Target, a bacterial CDI immunity protein domain-containing protein: MFPNILDNAIVYFYTQKGDYGSVSYDNGKIEYIYYLAICSYDNKEYYLFHCNDKFEVIADYLFDSIEECKDIASKCKKDIVWVKKSLEQLENY

Starting antibody Fv: VH: EVQLVQSGAEVKKPGSSVKVSCKASGYGIDFDFIHWVRQAPGQGLEWIGEIIAFADYTNYNQKFKDRATLTVDKSTSTAYMELSSLRSEDTAVYYCARLGRLRPGARTDPIWGQGTLVTVSS VL: DIQMTQSPSSVSASVGDRVTITCKASQGISNFLAWYQQKPGKSPKLLIYAAGNLASGVPSRFSDSGSGTDFTLTISSLQPEDFATYFCQQIYSRHITFGGGTKVEIK

A model of the two together, with the target as the first chain:
Amino acid sequence: MFPNILDNAIVYFYTQKGDYGSVSYDNGKIEYIYYLAICSYDNKEYYLFHCNDKFEVIADYLFDSIEECKDIASKCKKDIVWVKKSLEQLENY
Amino acid sequence: EVQLVQSGAEVKKPGSSVKVSCKASGYGIDFDFIHWVRQAPGQGLEWIGEIIAFADYTNYNQKFKDRATLTVDKSTSTAYMELSSLRSEDTAVYYCARLGRLRPGARTDPIWGQGTLVTVSS
Amino acid sequence: DIQMTQSPSSVSASVGDRVTITCKASQGISNFLAWYQQKPGKSPKLLIYAAGNLASGVPSRFSDSGSGTDFTLTISSLQPEDFATYFCQQIYSRHITFGGGTKVEIK
């Protein structure tokens, strides 16, 4: 089950597990991107988070809208399927 | 180790343009964003804009929108900032930087280029 | 845009002094603030971000406090290498803004 919170930000949209690229480091380490998520701290600006298979954010970008996040994500991978978090899941407690 | 190495100092006349380069090494520029910031003599830092290389996406400070152009040459891992219609008040040290989003839980340290002095004089 | 107002603009201090620098945001920014040190002719160096996260290699005499709009950087016992200019930066909004800087000078 995809988390409701990533890096203390509320998750509004996420993808199913898939291949969304990787990050390569100088030491030869490669981290694979298994999920994308659209999150926010203030519901005014939105992060596009790139996550590994442990739901850790390994890259991020900040935009003015959810639609902008989706547009930028489409340049990483075609045919992205976004799953919306329900308002009840976000507002419980 | 990631480094950002900038082009050398420039002396320009009013009304001309300058193009500052910023070469990234040790990390793929396509997966990061590059910010441009300037600092006039004796003054604070001023954000010019950002570019996200993989998305061909730019975002500018409104003050510079009509005069600044940010580009990336992916084949050389080099970002560029061009500023046109130069005036004496554009005299400053220009920095490229990977500033990251320093948020709770993030482990992204910023990386700054060494700076490029641009002097605009008659 | 989020305006960052930094004070004082300069402070004269001696080695061993406690130095406090303040930064005020024009709107709430949670704890999304970073502090930088800059020496003449050098690029800025990150000190602390997001409430107590010291950057690599930064000595523990540097600390920060604050949330919302009012923030402080404290140097508990000033050392010779700490004479520099210090800037805050808000990291809340994508339009990055900086404080005007505080120059810490030898008394």

The site spans strands bearing Asp60, Tyr61 and Phe63, helical residues Glu68 and Ile72, and loop residues Tyr41, Asp42 and Asp64. Binder residues are marked VH or VL and numbered sequentially along each chain; unmarked residues are the target's. All structures and outcomes are computed rather than measured, and may be mistaken. Each variant modifies the working design, the best so far.

Problem: Will VH Tyr57Trp/Pro104Leu let the binder engage the target more strongly?

Solution: No, predicted binding is about as strong. VH Trp57 keeps tyrosine's packing against Phe63 and Ile72 and its hydrogen bond to Glu68. VH Leu104 reaches Val57 and Ile58, without net benefit. The starting design stays.

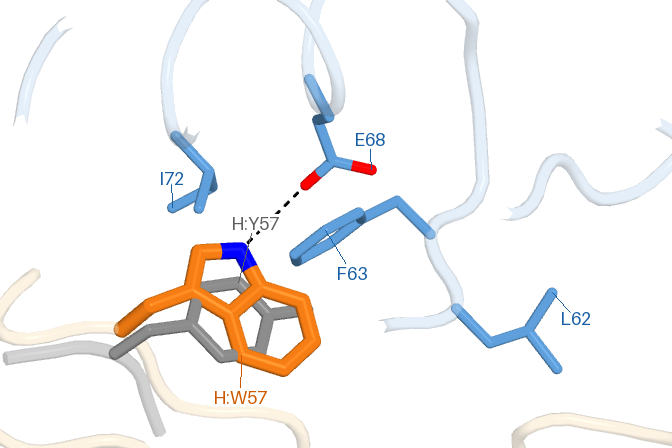
VH Tyr57Trp near Phe63, Glu68 and Ile72, with the old side chain gray, the new orange and target residues blue. Here and below, any dashes link polar atoms that lie close in one sampled model; the text counts only contacts that most of the models share.

Problem: Which way does affinity move with VH Arg103Ser/VL Phe32Tyr?

Solution: Sharply downward, the prediction says. Both original residues lie against Tyr41, and VH Arg103 forms a salt bridge with Asp60 that serine cannot make. The variant has no reliable placement, and either substitution could be responsible.

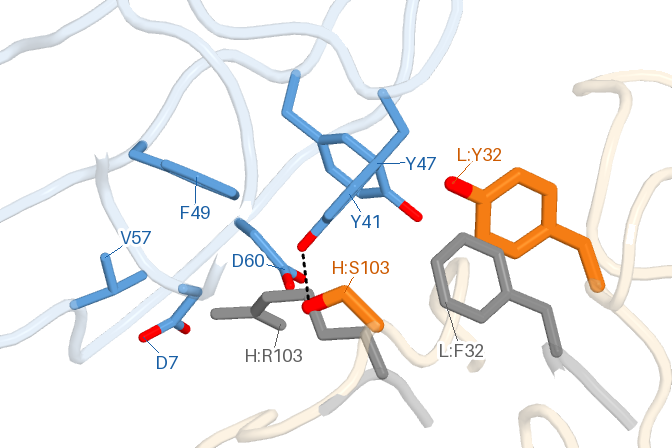
VH Arg103Ser/VL Phe32Tyr near Tyr41, Tyr47 and Asp60.

Problem: Does VH Pro110Ala/VL His95Pro strengthen binding?

Solution: No, predicted binding weakens. Neither original residue steadily touches the target, and the variant's placement is uncertain, so contacts offer no explanation. Removing or adding proline may alter loop shape.

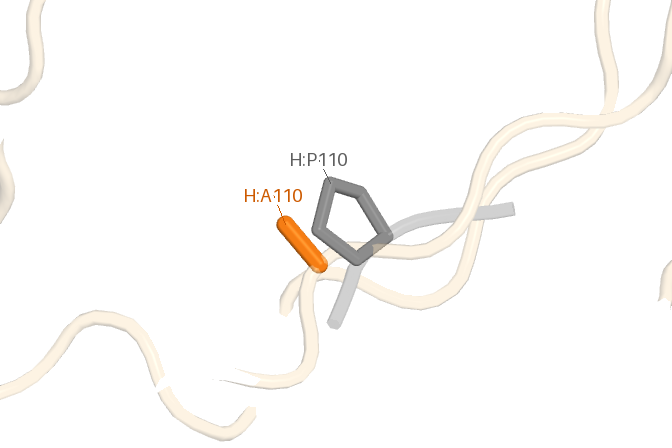
VH Pro110Ala, with no target residue close enough to show.

Problem: How does VL Tyr92Leu/Arg94Tyr fare against the working design?

Solution: It is predicted to fare worse. VL Leu92 still touches Asp42 but loses the hydrogen bond. VL Tyr94 hydrogen-bonds to Asp64, whereas arginine forms salt bridges with both Asp64 and Glu68. This acidic patch probably prefers the original polar and charged partners.

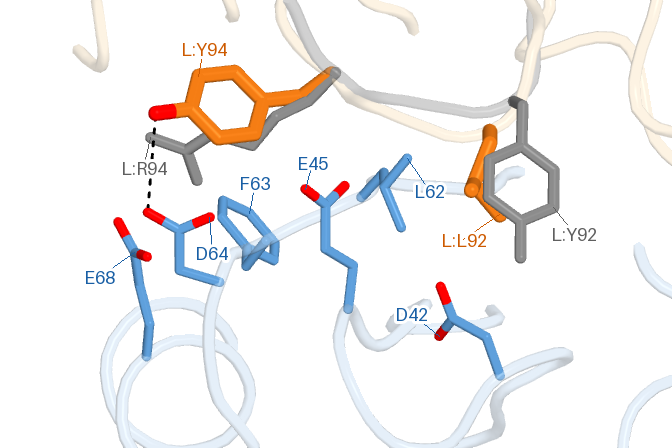
VL Tyr92Leu/Arg94Tyr near Asp42, Asp64 and Glu68.

Problem: Assume VH Asp32Arg/VL Phe32Arg is introduced. Is binding predicted to drop?

Solution: Yes, it is predicted to drop steeply. VH Asp32 only grazes Tyr61, while VL Phe32 rests against Tyr41. With no dependable model of the new complex, the lost aromatic contact is only a possible cause.

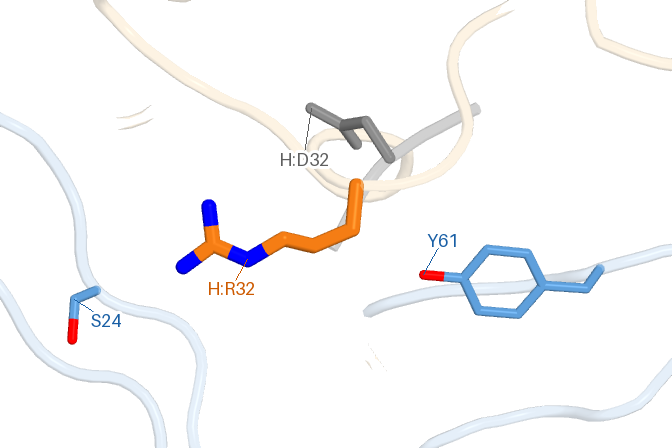
VH Asp32Arg near Ser24 and Tyr61.

Problem: Will VH Arg103Ser/Pro104Ala make the binder hold more tightly?

Solution: No, about as tightly in the prediction. The Asp60 salt bridge disappears, and VH Ala104, like proline, only brushes Asp7 and Asn8. New contacts from VH Gly26 to Asp26 and VH Tyr27 to Tyr25 may compensate. This tolerance casts suspicion on VL Phe32Tyr in the earlier pairing.

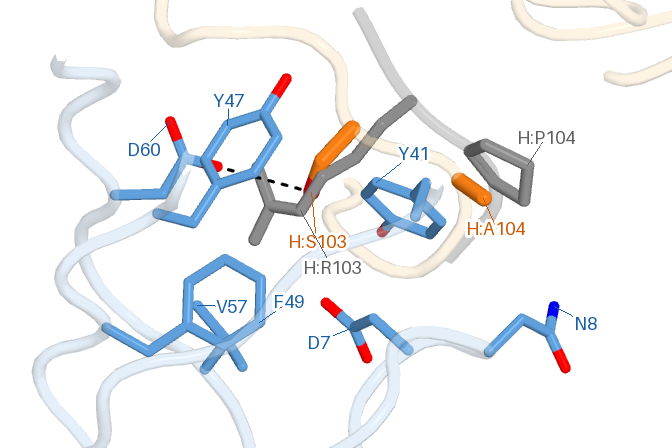
VH Arg103Ser/Pro104Ala near Asp7, Asn8, Tyr41 and Asp60.

Problem: In which direction does VH Arg101Lys/VL Phe32Asp move affinity?

Solution: Far downward, as computed. The original residues touch Asp60 and Tyr41 respectively; the new contacts are uncertain. Lysine preserves the positive charge, so replacing a phenyl ring with a carboxylate beside an acidic surface seems the likelier cost.

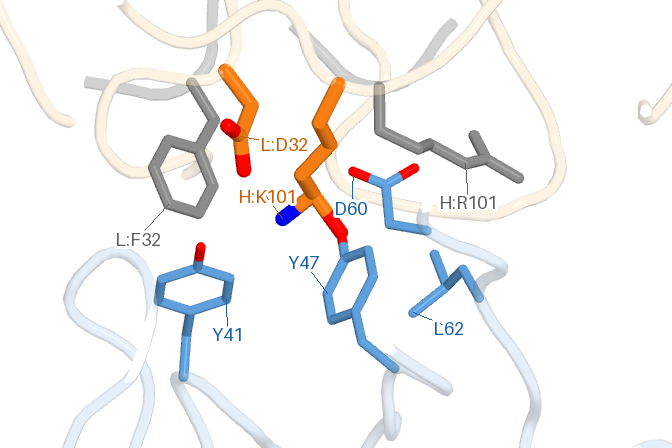
VH Arg101Lys/VL Phe32Asp near Tyr41 and Asp60.

Problem: Does VH Ile52Glu/VL Tyr92Gly strengthen binding?

Solution: No, modelled binding gets weaker. VH Glu52 gains a hydrogen bond to Tyr61 but gives up isoleucine's contact with Phe63, and nearby VH Phe54 loses Tyr61 and Ile72. Charge may suit this hydrophobic patch poorly, though VL Gly92 also forfeits the Asp42 hydrogen bond.

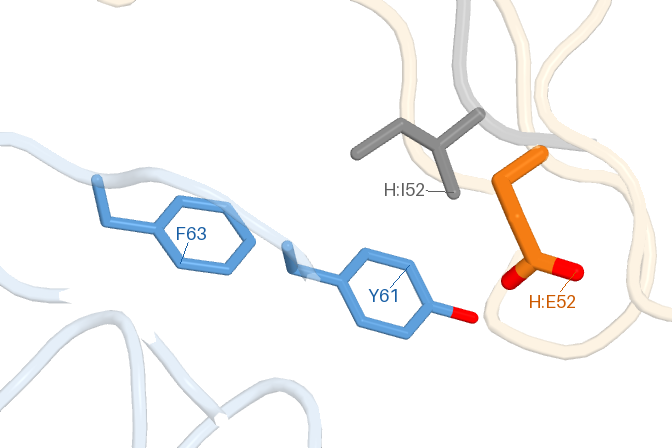
VH Ile52Glu near Tyr61 and Phe63.

Problem: How does VH Phe33Ser/Phe54Leu compare with the working design?

Solution: It is expected to fare about equally. Both smaller residues lose close packing with Tyr61, and VH Leu54 merely skims Lys75 and Cys76. Meanwhile VH Phe31 gains Ile33 and VH Arg101 gains Ile58, perhaps offsetting the losses.

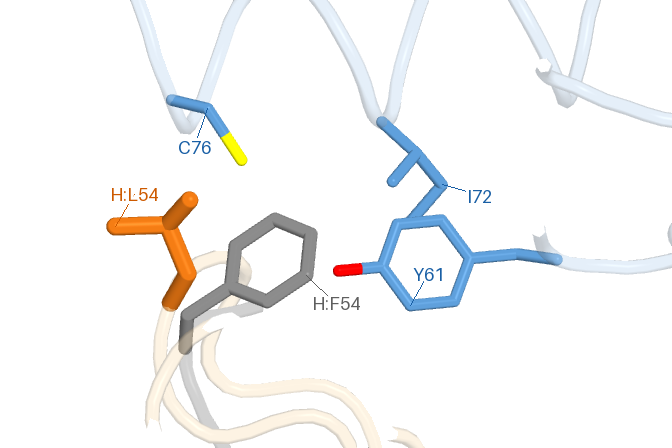
VH Phe54Leu near Tyr61, Ile72 and Cys76.

Problem: Suppose VL Phe32Tyr/Ser93Gly is introduced. Is binding predicted to fall?

Solution: Yes, it is predicted to fall, and the binder cannot be placed reliably. VL Ser93 hardly touches the target, although glycine could loosen its loop. Every variant replacing VL Phe32 has now lost ground, suggesting that even an added hydroxyl is unwelcome beside Tyr41.

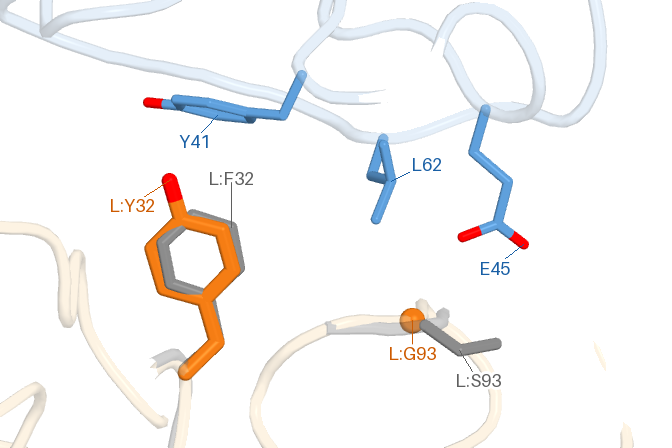
VL Phe32Tyr/Ser93Gly, overlaid on the working design's pose, near Tyr41, Glu45 and Leu62.

Problem: Will VH Gly28Ser/VL Ala51Gly let the binder engage more strongly?

Solution: Yes, far more strongly by prediction, and this becomes the working design. Neither position makes steady target contact before or after, so the effect may be indirect, through loop conformation. In this design VH Arg101 forms salt bridges with Asp7 and Asp60, and VH Arg103 hydrogen-bonds to Tyr41 and Tyr47. Neither substitution can be credited alone.

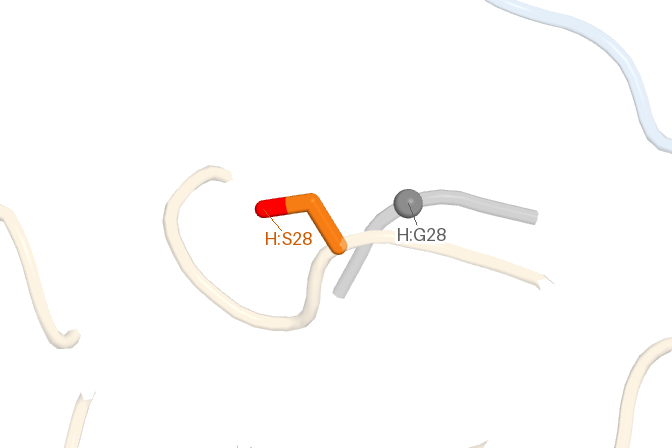
VH Gly28Ser, with no target residue close enough to show.

Problem: Where does affinity go with VH Arg101Pro/Arg103Tyr?

Solution: Predicted affinity goes sharply downward. The new arrangement is uncertain, but neither replacement can reproduce the arginines' salt bridges to Asp60. Lost charge pairing is a plausible cause, and proline may also distort the loop.

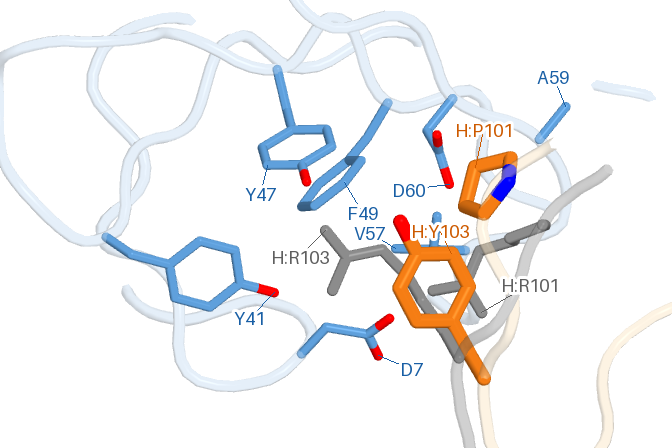
VH Arg101Pro/Arg103Tyr, overlaid on the working design's pose, near Asp7, Tyr41 and Asp60.

Problem: Does VH Ala106Ser/VL Arg94Ser strengthen binding?

Solution: No, computed binding is much weaker. VL Ser94 hydrogen-bonds to Asp64 but lacks arginine's salt bridges to Asp64 and Glu68 and its packing against Phe63. The binder shifts, and VH Arg98 loses its salt bridge to Asp26. VH Ala106 only grazes Ile58, so the VL substitution probably matters more.

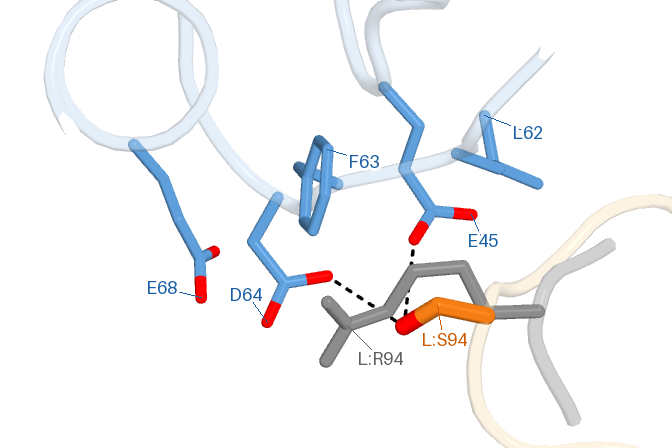
VL Arg94Ser near Phe63, Asp64 and Glu68.

Problem: How does VH Phe54Gln/Arg103Tyr fare by comparison?

Solution: It is predicted to fare far worse. Of phenylalanine's contacts with Tyr61, Ile72, Lys75 and Cys76, VH Gln54 retains only the last. VH Tyr103 lies against Asp7 and Tyr41 without the Asp60 salt bridge, and the binder moves. Weakening both patches together may be too much to absorb.

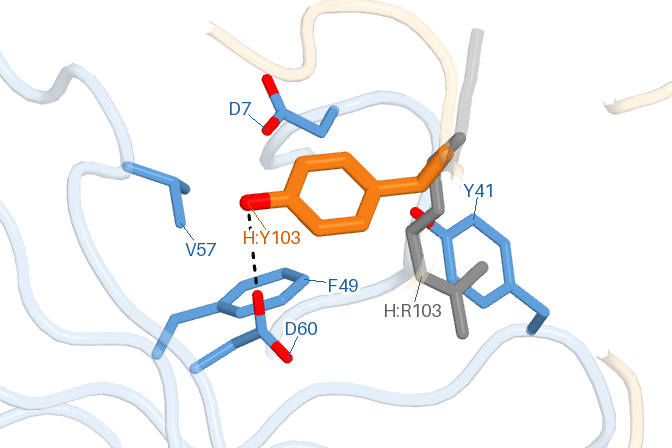
VH Arg103Tyr near Asp7, Tyr41 and Asp60, with the old binder overlaid on the new pose.

Problem: Assume VH Thr108Met/VL Ser93Lys is introduced. Is binding predicted to drop?

Solution: Yes, a large drop is predicted. VH Met108 gains packing against Tyr25, and VL Lys93 trades a hydrogen bond to Glu45 for a salt bridge with Asp42. However, VL Arg94 loses its backbone hydrogen bond to Glu45, and VH Phe33 loses Phe63. These disturbances apparently outweigh the gains.

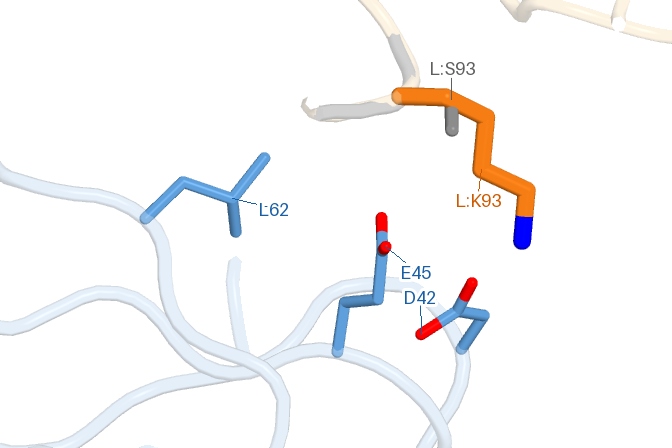
VL Ser93Lys near Asp42, Glu45 and Leu62.

Problem: Will VH Tyr57Phe/Arg103Gln make the binder engage more strongly?

Solution: No, less strongly as modelled. VH Phe57 preserves the packing against Phe63 and Ile72. VH Gln103 loses the Asp60 salt bridge and the hydrogen bonds to Tyr41 and Tyr47 as the binder shifts, making it the likelier cause.

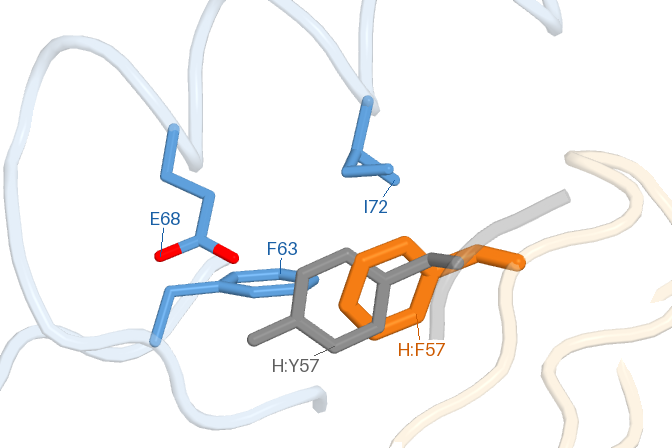
VH Tyr57Phe near Phe63, Glu68 and Ile72.

Problem: Which way does affinity move with VH Phe33Thr/Pro110Ala?

Solution: Upward in the prediction, and both substitutions are kept. VH Thr33 gives up close packing with Tyr61 and Phe63, while VH Ala110, like proline, makes no steady contact. The binder resettles: VH Val2 and VH Tyr27 meet Tyr25, and VH Gly26 bonds backbone to backbone with Asp26, though VH Arg98 loses its salt bridge there. Similar gains accompany VH Tyr57Phe/Arg103Gln, so they do not fully explain the improvement.

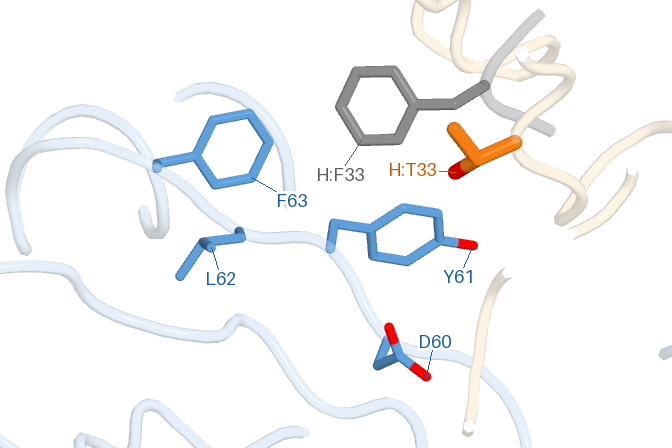
VH Phe33Thr near Asp60, Tyr61 and Phe63.

The best design carries VH Gly28Ser/Phe33Thr/Pro110Ala and VL Ala51Gly, and is predicted to bind far better than the start: VH: EVQLVQSGAEVKKPGSSVKVSCKASGYSIDFDTIHWVRQAPGQGLEWIGEIIAFADYTNYNQKFKDRATLTVDKSTSTAYMELSSLRSEDTAVYYCARLGRLRPGARTDAIWGQGTLVTVSS VL: DIQMTQSPSSVSASVGDRVTITCKASQGISNFLAWYQQKPGKSPKLLIYAGGNLASGVPSRFSDSGSGTDFTLTISSLQPEDFATYFCQQIYSRHITFGGGTKVEIK

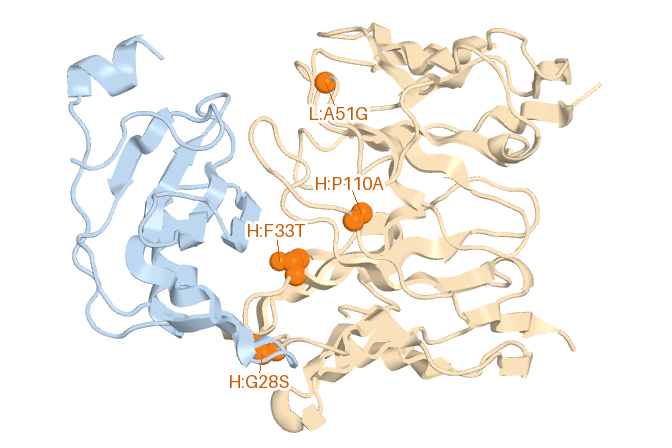
The final complex, with the target pale blue, the binder pale orange and changed side chains as orange spheres.

The predictions favor a hydrophobic center, with VH Ile52, VH Phe54 and an aromatic at VH 57 covering Tyr61, Phe63 and Ile72. In the confidently modelled final complex, VH Phe31 nestles against Val23, Ile33 and His50, while VH Gly26 and VH Ser28 hydrogen-bond to the backbone of Asp26 and Ser24. Around this center, the predictions favor phenylalanine at VL 32 beside Tyr41, a hydrogen-bonding tyrosine at VL 92 for Asp42, and arginine at VL 94 for Asp64 and Glu68. Arginine also suits VH 103, facing Asp7 and Asp60, although one serine variant holds level. VH 33 can be small and polar.

Since all substitutions come in pairs, single-position lessons remain inferences. The predictions discourage replacing VL Phe32, stripping arginines from the acidic patches, putting polar side chains at VH 52 or VH 54, and adding contacts at the expense of the hydrogen bonds to Glu45.